Client: What surface of the target does this binder cover?

Consultant: Mainly a helical, partly hydrophobic face near the C-terminus, along with a neighboring helix end and loop and part of the N-terminal segment. The target is an HTH luxR-type domain-containing protein from the PVC group, possibly just one domain of it.

Client: The target sequence is MKQRVLLQVGESSDGEVPPDLTLLSNRELEVFQLIGRGRQTREIADSLNLSVKTIETYRGNIKAKLKLDTSTDLICRAVRWAVEQGLQ

The starting design, a 93-residue minibinder with two helices, is SIAETKAEIERLVARLKSGRQIAFAVLREVQAENREAQRELRRAAGSEEEFERLSRETQREAARNDRPVLDLLRSIRRSLDQADELLEELEAQ

This is the structural model for those sequences.
């Protein structure tokens, strides 16, 4: 039942990390997940005890690794992943 | 159990609605940036012809920037519709 709903939003199978997300380091994946939950850069920095500049660097690295052109692309991809994980 | 399945679907619905709100916020920001870009072009252009030429390219780029947000919103809407159908089926048992 839940699998049909997930398939409409995302492309991943249940519980597995999509292949492109395996390119992310553990810290990059943490940042990515927080972006998908609507956290702003300052909130992420506070949550991880890092500077805003460091989070901006992570965001740039994530975009490069996932071949995303814009911050909009990054946020939309992160939201898709966050929704997919809601089946966990 | 049916109750557990219903609860799981309801948690997914809450996450979809949260994602929808994030997507709406992104869309508003992108559109506001496009409106500001259009105002800058109007101020900088030396003629209406120059403004119209520059504006067409900027609007094509804005449409490309909107596309991933609009696609995400469409996908979320479809998923919410399906979740509602599943919840109705579970309620009918």

How should I read the results?

Consultant: All structures and binding effects here are computed, not measured.

Client: What happens with P68G/L72M in the binder?

Consultant: It is predicted to impair binding severely. In the binder's second helix, Leu72 rests against the target's Cys76, Val79 and Arg80, while Pro68 grazes its Asp73 and Cys76. The variant has no reliable docked position. Glycine may loosen the helix, and flexible methionine may fit less snugly than leucine, but their effects cannot be separated.

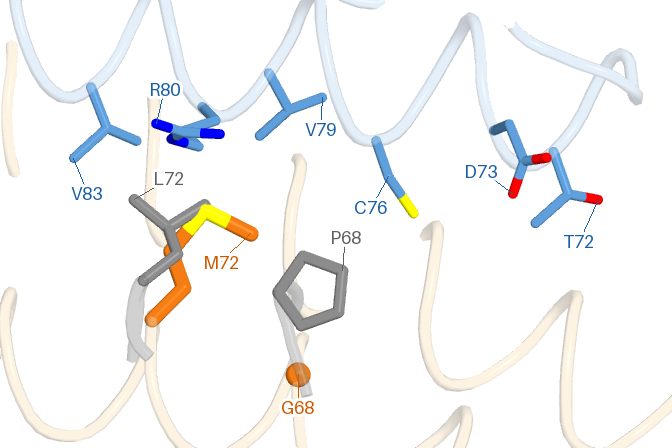
P68G/L72M near the target's Asp73, Cys76, Val79 and Arg80, with old side chains gray, new ones orange and target residues blue. Each close-up shows one of several predicted models, with close polar atoms joined by dashes; the text follows the consensus of the predictions, so the two can differ.

Client: And L72R alone?

Consultant: That is strongly disfavored by the calculation, which finds no convincing arrangement for the complex. Arginine would bring a positive charge onto the target's nonpolar Cys76 and Val79, right beside its positive Arg80. Lost hydrophobic packing and charge repulsion are both plausible causes.

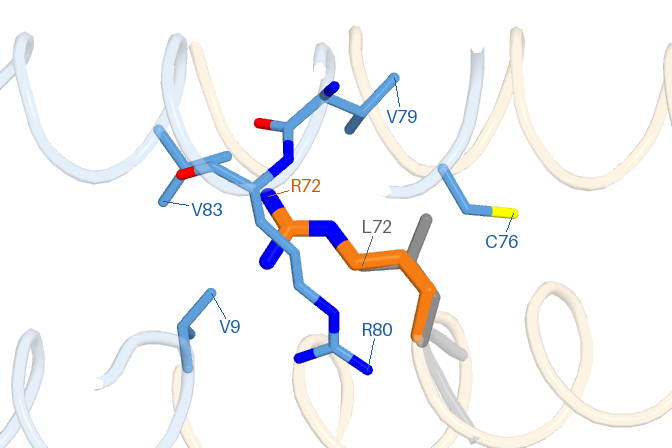
L72R laid onto the earlier design's pose, near the target's Cys76, Val79 and Arg80.

Client: How does R15I/S79R compare?

Consultant: It is about level with the start by the score. In the binder's first helix, Arg15 hydrogen-bonds to the target's Ala82 backbone and lies against its Val83 and Gly86, though close to its like-charged Arg37. Isoleucine keeps the packing and adds target Leu87, without the bond or the charge. In the second helix, Ser79 bonds to the backbone of target Val5 and Val9; arginine instead forms a salt bridge with target Glu11. The binder shifts, and gains may offset losses. Neither substitution is kept.

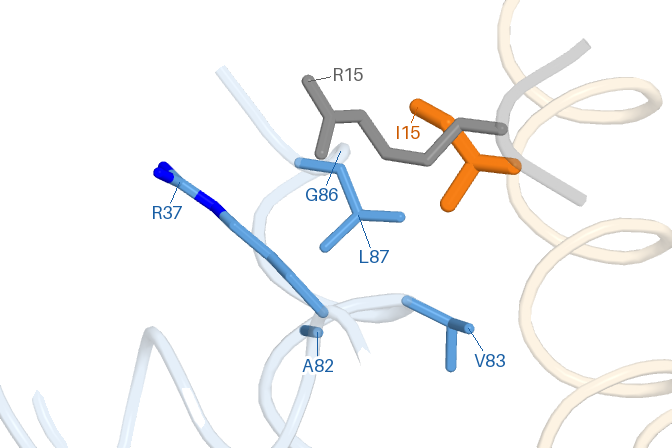
R15I beside the target's Arg37, Ala82, Val83, Gly86 and Leu87.

Client: What about I22D/L72Q?

Consultant: This variant underperforms badly in silico. The binder's Ile22, in the first helix, lies against the target's Arg37, Gly38 and Val79, sharing that valine with binder Leu72. With both made polar, no dependable pose emerges. Aspartate might seem a partner for Arg37, but stripping the nonpolar cover from Val79 probably costs more than any such pairing returns.

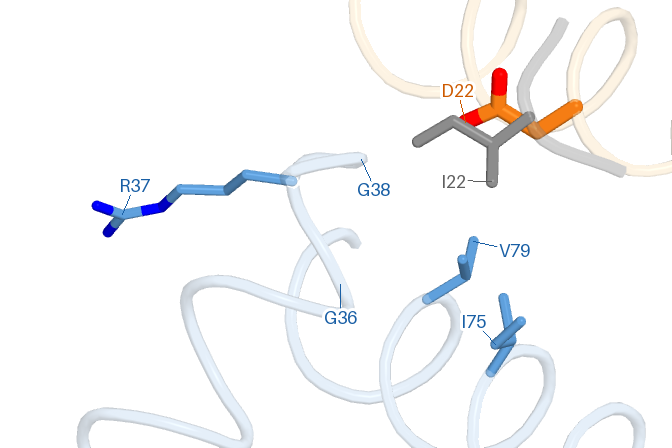
I22D laid onto the earlier design's pose, near the target's Arg37, Gly38 and Val79.

Client: What does I9F/L86F do?

Consultant: It is inferior to the start by the score. Binder Ile9, in the first helix, has no lasting target contact, and phenylalanine there only brushes target Val5. Binder Leu86, late in the second helix, leans on target Met1, a contact phenylalanine loses. Binder Leu12 picks up target Leu6, but the two rings apparently add bulk with little useful packing.

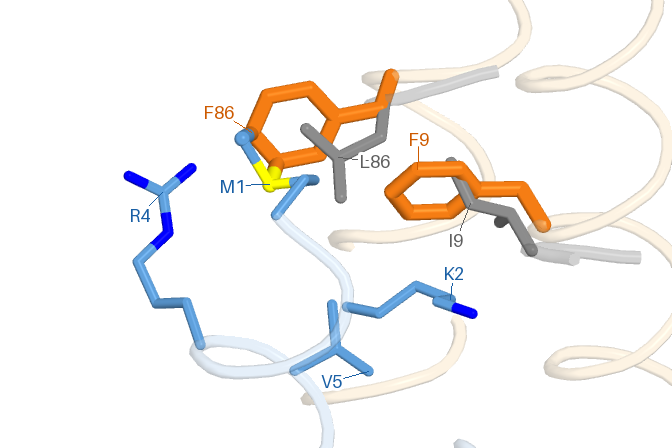
I9F/L86F near the target's Met1, Lys2, Arg4 and Val5.

Client: How does L16I/S79P fare?

Consultant: It is predicted to destabilize the complex. Leu16, in the binder's first helix, sits against target Val83, which isoleucine hardly reaches. Proline replaces binder Ser79's hydrogen bonds with packing on target Leu87, and the binder shifts. Losing those bonds was tolerated in R15I/S79R, so helix distortion by proline or poorer cover of Val83 seems the likelier cause.

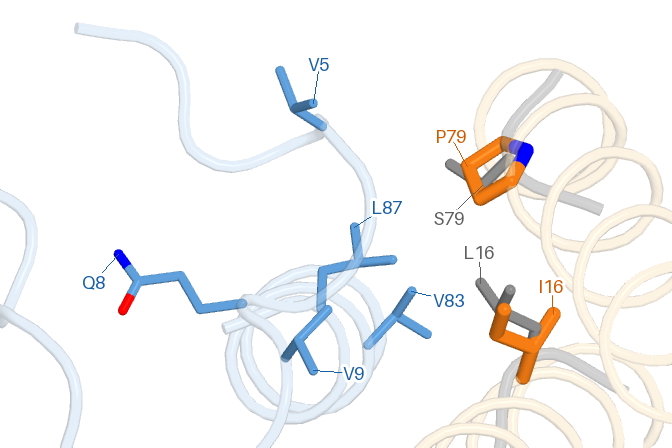
L16I/S79P with the target's Val5, Val9, Val83 and Leu87.

Client: And L86V?

Consultant: The calculation has no real preference. Valine still meets target Met1, as leucine does. Binder Glu89 gains a salt bridge to target Arg4, and binder Arg15 is no longer near target Arg37, yet neither translates into a predicted gain. The start remains the best design so far.

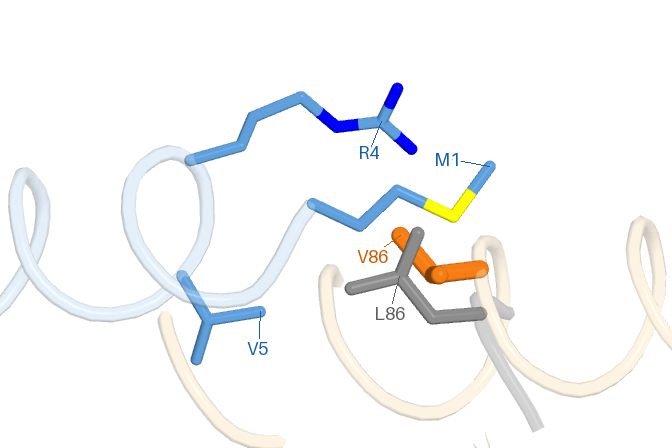
L86V beside the target's Met1, Arg4 and Val5.

Client: What comes of R15I/V69L?

Consultant: It is disfavored by the calculation, and its docking is uncertain. Val69, in the binder's second helix, originally rests on target Cys76, where the longer leucine may not fit. R15I was tolerated alongside S79R, which casts suspicion on V69L, although S79R could have been masking a cost.

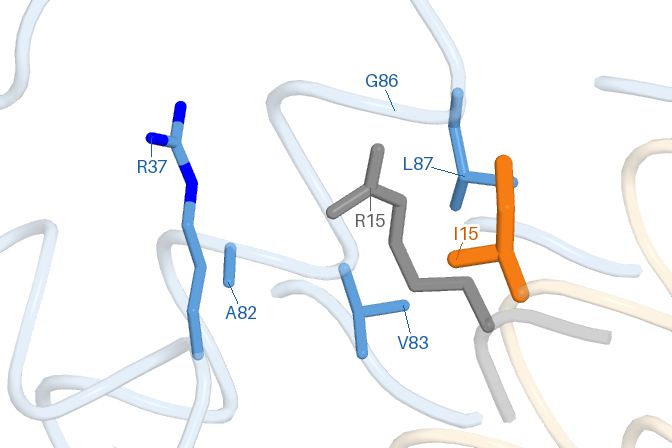
R15I near the target's Ala82, Val83 and Gly86.

Client: What about L72S/Q82L?

Consultant: By the score it is far inferior, with no trustworthy pose. Serine is too small and polar to replace binder Leu72 against the target's Cys76, Val79 and Arg80. Binder Gln82, which touches target Gln8, changes too and may contribute. Still, every variant replacing Leu72 does very poorly, suggesting that both its shape and its hydrophobicity matter.

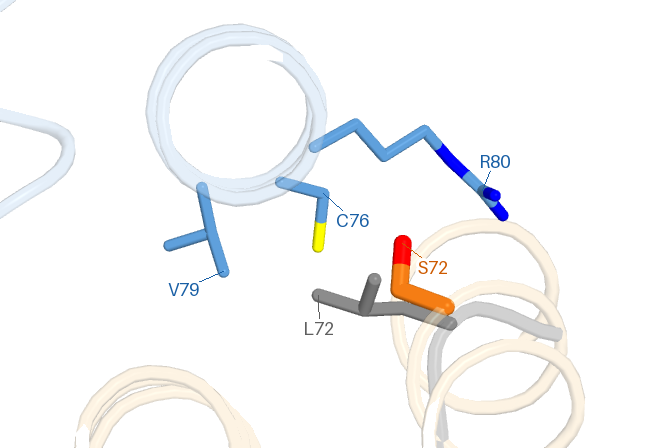
L72S laid onto the earlier design's pose, near the target's Cys76, Val79 and Arg80.

Client: How does L12Y/D71R do?

Consultant: It is predicted to improve binding greatly and becomes the best design so far. In the binder's first helix, Leu12 contacts target Val5, whereas the larger tyrosine ring reaches target Val9 and Val83. In the second helix, Asp71 skims target Arg80, and arginine there holds no consistent contact. The pose shifts, with binder Arg15 bonding to the target's Val83 backbone and leaving the vicinity of its Arg37. Aromatic packing and relieved repulsion could explain the gain, but neither substitution is seen alone, so both are carried forward with shared credit.

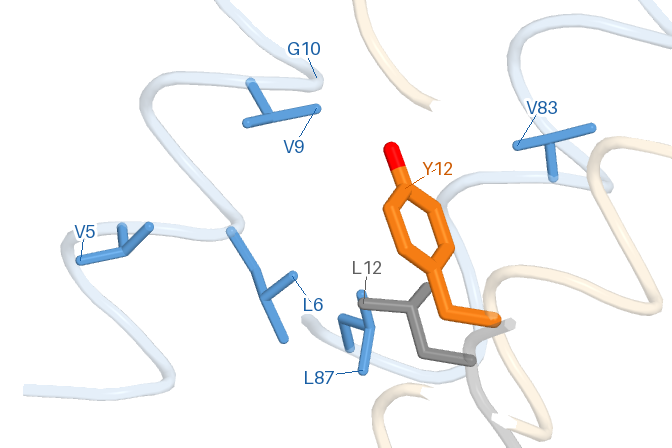
L12Y with the target's Val5, Val9 and Val83.

Client: What does V30N do on that background?

Consultant: It outperforms that design in silico and is kept as the best design so far. Val30, in the binder's first helix, makes only glancing contact with target Thr72. Asparagine hydrogen-bonds to that threonine, and the binder's Asn65, in the second helix, now does so too. An amide seems to suit this polar edge of the site, letting both helices hold the same residue.

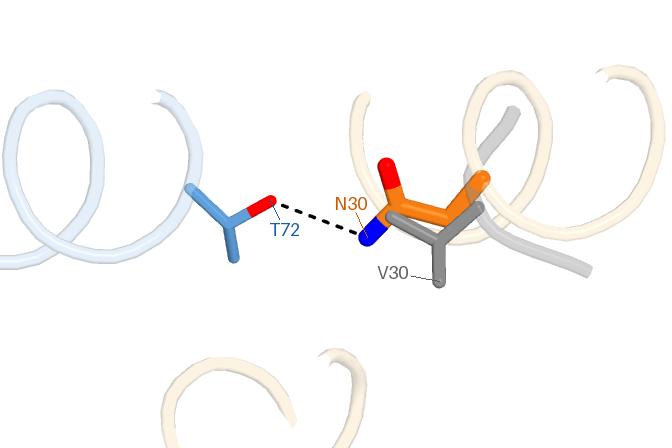
V30N next to the target's Thr72.

Client: And L86Q?

Consultant: Predicted binding is essentially unchanged from the V30N design. By now binder Leu86 has no persistent target contact, and glutamine makes none either, although the pose moves. Polarity probably matters little at a position off the interface. The leucine stays.

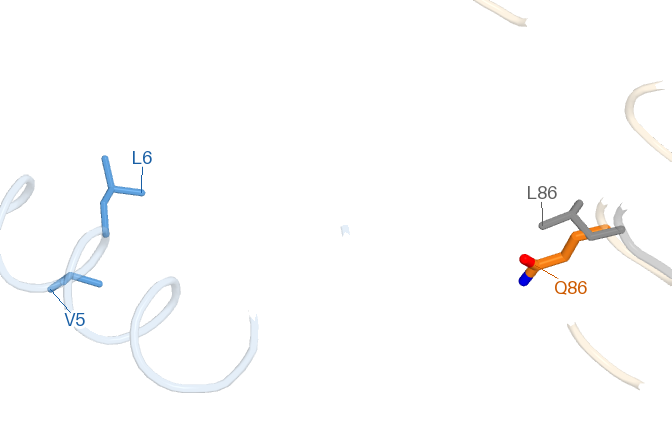
L86Q with the target's Val5 and Leu6.

Client: What is the result for T5E/E29Q?

Consultant: It ties with the best design so far in silico and is not adopted. Both positions are in the binder's first helix. Thr5 makes no regular contact, and glutamate just grazes target Met1. Glu29 lightly touches target Gln40, which glutamine no longer does. The binder shifts, but exchanging such marginal contacts appears to count for little.

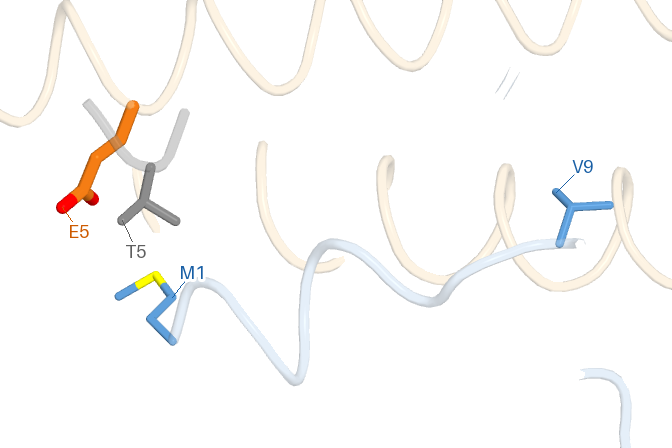
T5E near the target's Met1 and Val9.

Client: And T5E/S18L?

Consultant: The calculation neither favors nor disfavors it, so it is set aside. The pose moves, and here binder Glu5 has no lasting contact. Binder Ser18, also in the first helix, is clear of the target, and leucine only skims target Arg37, presumably burying too little surface to help.

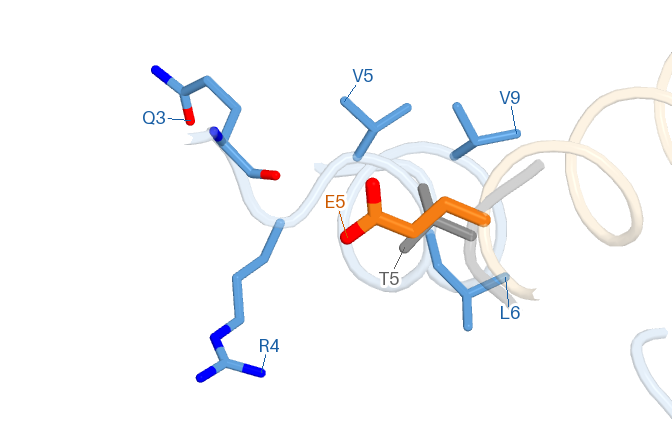
T5E with the target's Arg4, Val5, Leu6 and Val9.

Client: What does E91D change?

Consultant: It has no appreciable effect on the predicted stability of the complex, and it is not retained. Near the end of the binder's second helix, neither glutamate nor aspartate engages the target, and the charge is conserved. As the pose shifts, binder Tyr12 regains its packing on target Val9, a contact that evidently comes and goes.

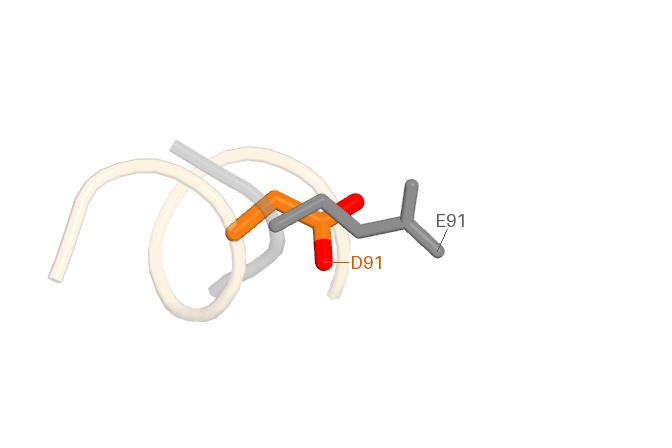
E91D, with no target residue close enough to be drawn.

Client: How about R64K/Q82R?

Consultant: By the score it is comparable to the best design so far, which stays in place. In the binder's second helix, neither Arg64 nor lysine holds a target contact. Binder Gln82 is by now disengaged, and arginine merely brushes target Gln8 and Val9. With a shift in pose, binder Glu8 meets target Lys2 and binder Tyr12 meets target Val9, again without a predicted benefit.

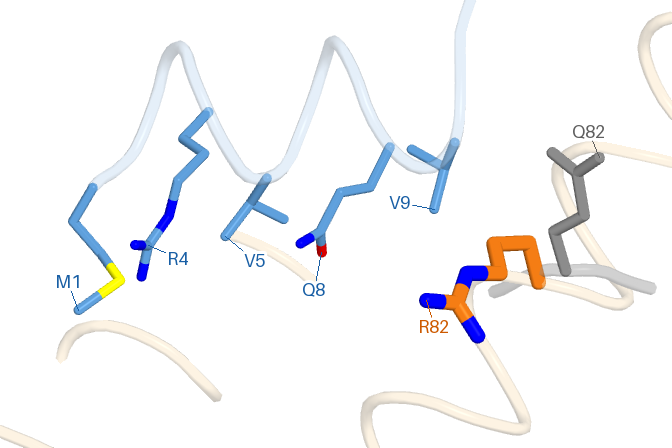
Q82R near the target's Gln8 and Val9.

Client: Which design is best overall?

Consultant: The one carrying L12Y/V30N/D71R. It is far superior to the start by the score, and its interface is modelled with confidence. Its sequence is SIAETKAEIERYVARLKSGRQIAFAVLRENQAENREAQRELRRAAGSEEEFERLSRETQREAARNDRPVLRLLRSIRRSLDQADELLEELEAQ

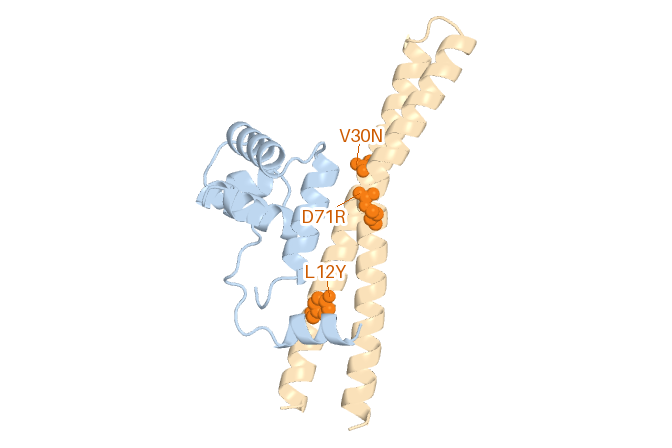
The whole final complex, with the target pale blue, the binder pale orange and side chains that differ from the start as orange spheres.

Client: So what does this target want from a binder?

Consultant: The predictions favor nonpolar side chains along the target's C-terminal helix. The binder's Leu72 covers target Cys76, Val79 and Arg80, and has the strongest evidence behind it. Around it, binder Val69 meets target Cys76, Ile22 meets target Arg37, Gly38 and Val79, Val26 meets target Thr72 and Ile75, and Leu16 meets target Val83.

At the edges they favor hydrogen bonding, from binder Asn30 and Asn65 to target Thr72, and from binder Arg15 to the backbone of target Val83 and Gln85. Binder Tyr12 and Arg71 are favored as a pair, although neither holds a steady contact in the final model, so their benefit is not fully explained.

The predictions argue against charged or polar replacements for binder Leu72. More tentatively, since these come in pairs, they disfavor methionine at 72, aspartate at 22, leucine at 69, isoleucine at 16, glycine at 68, proline at 79, and phenylalanines at 9 and 86. Added light contacts with the target's N-terminal segment bring no predicted gain by themselves.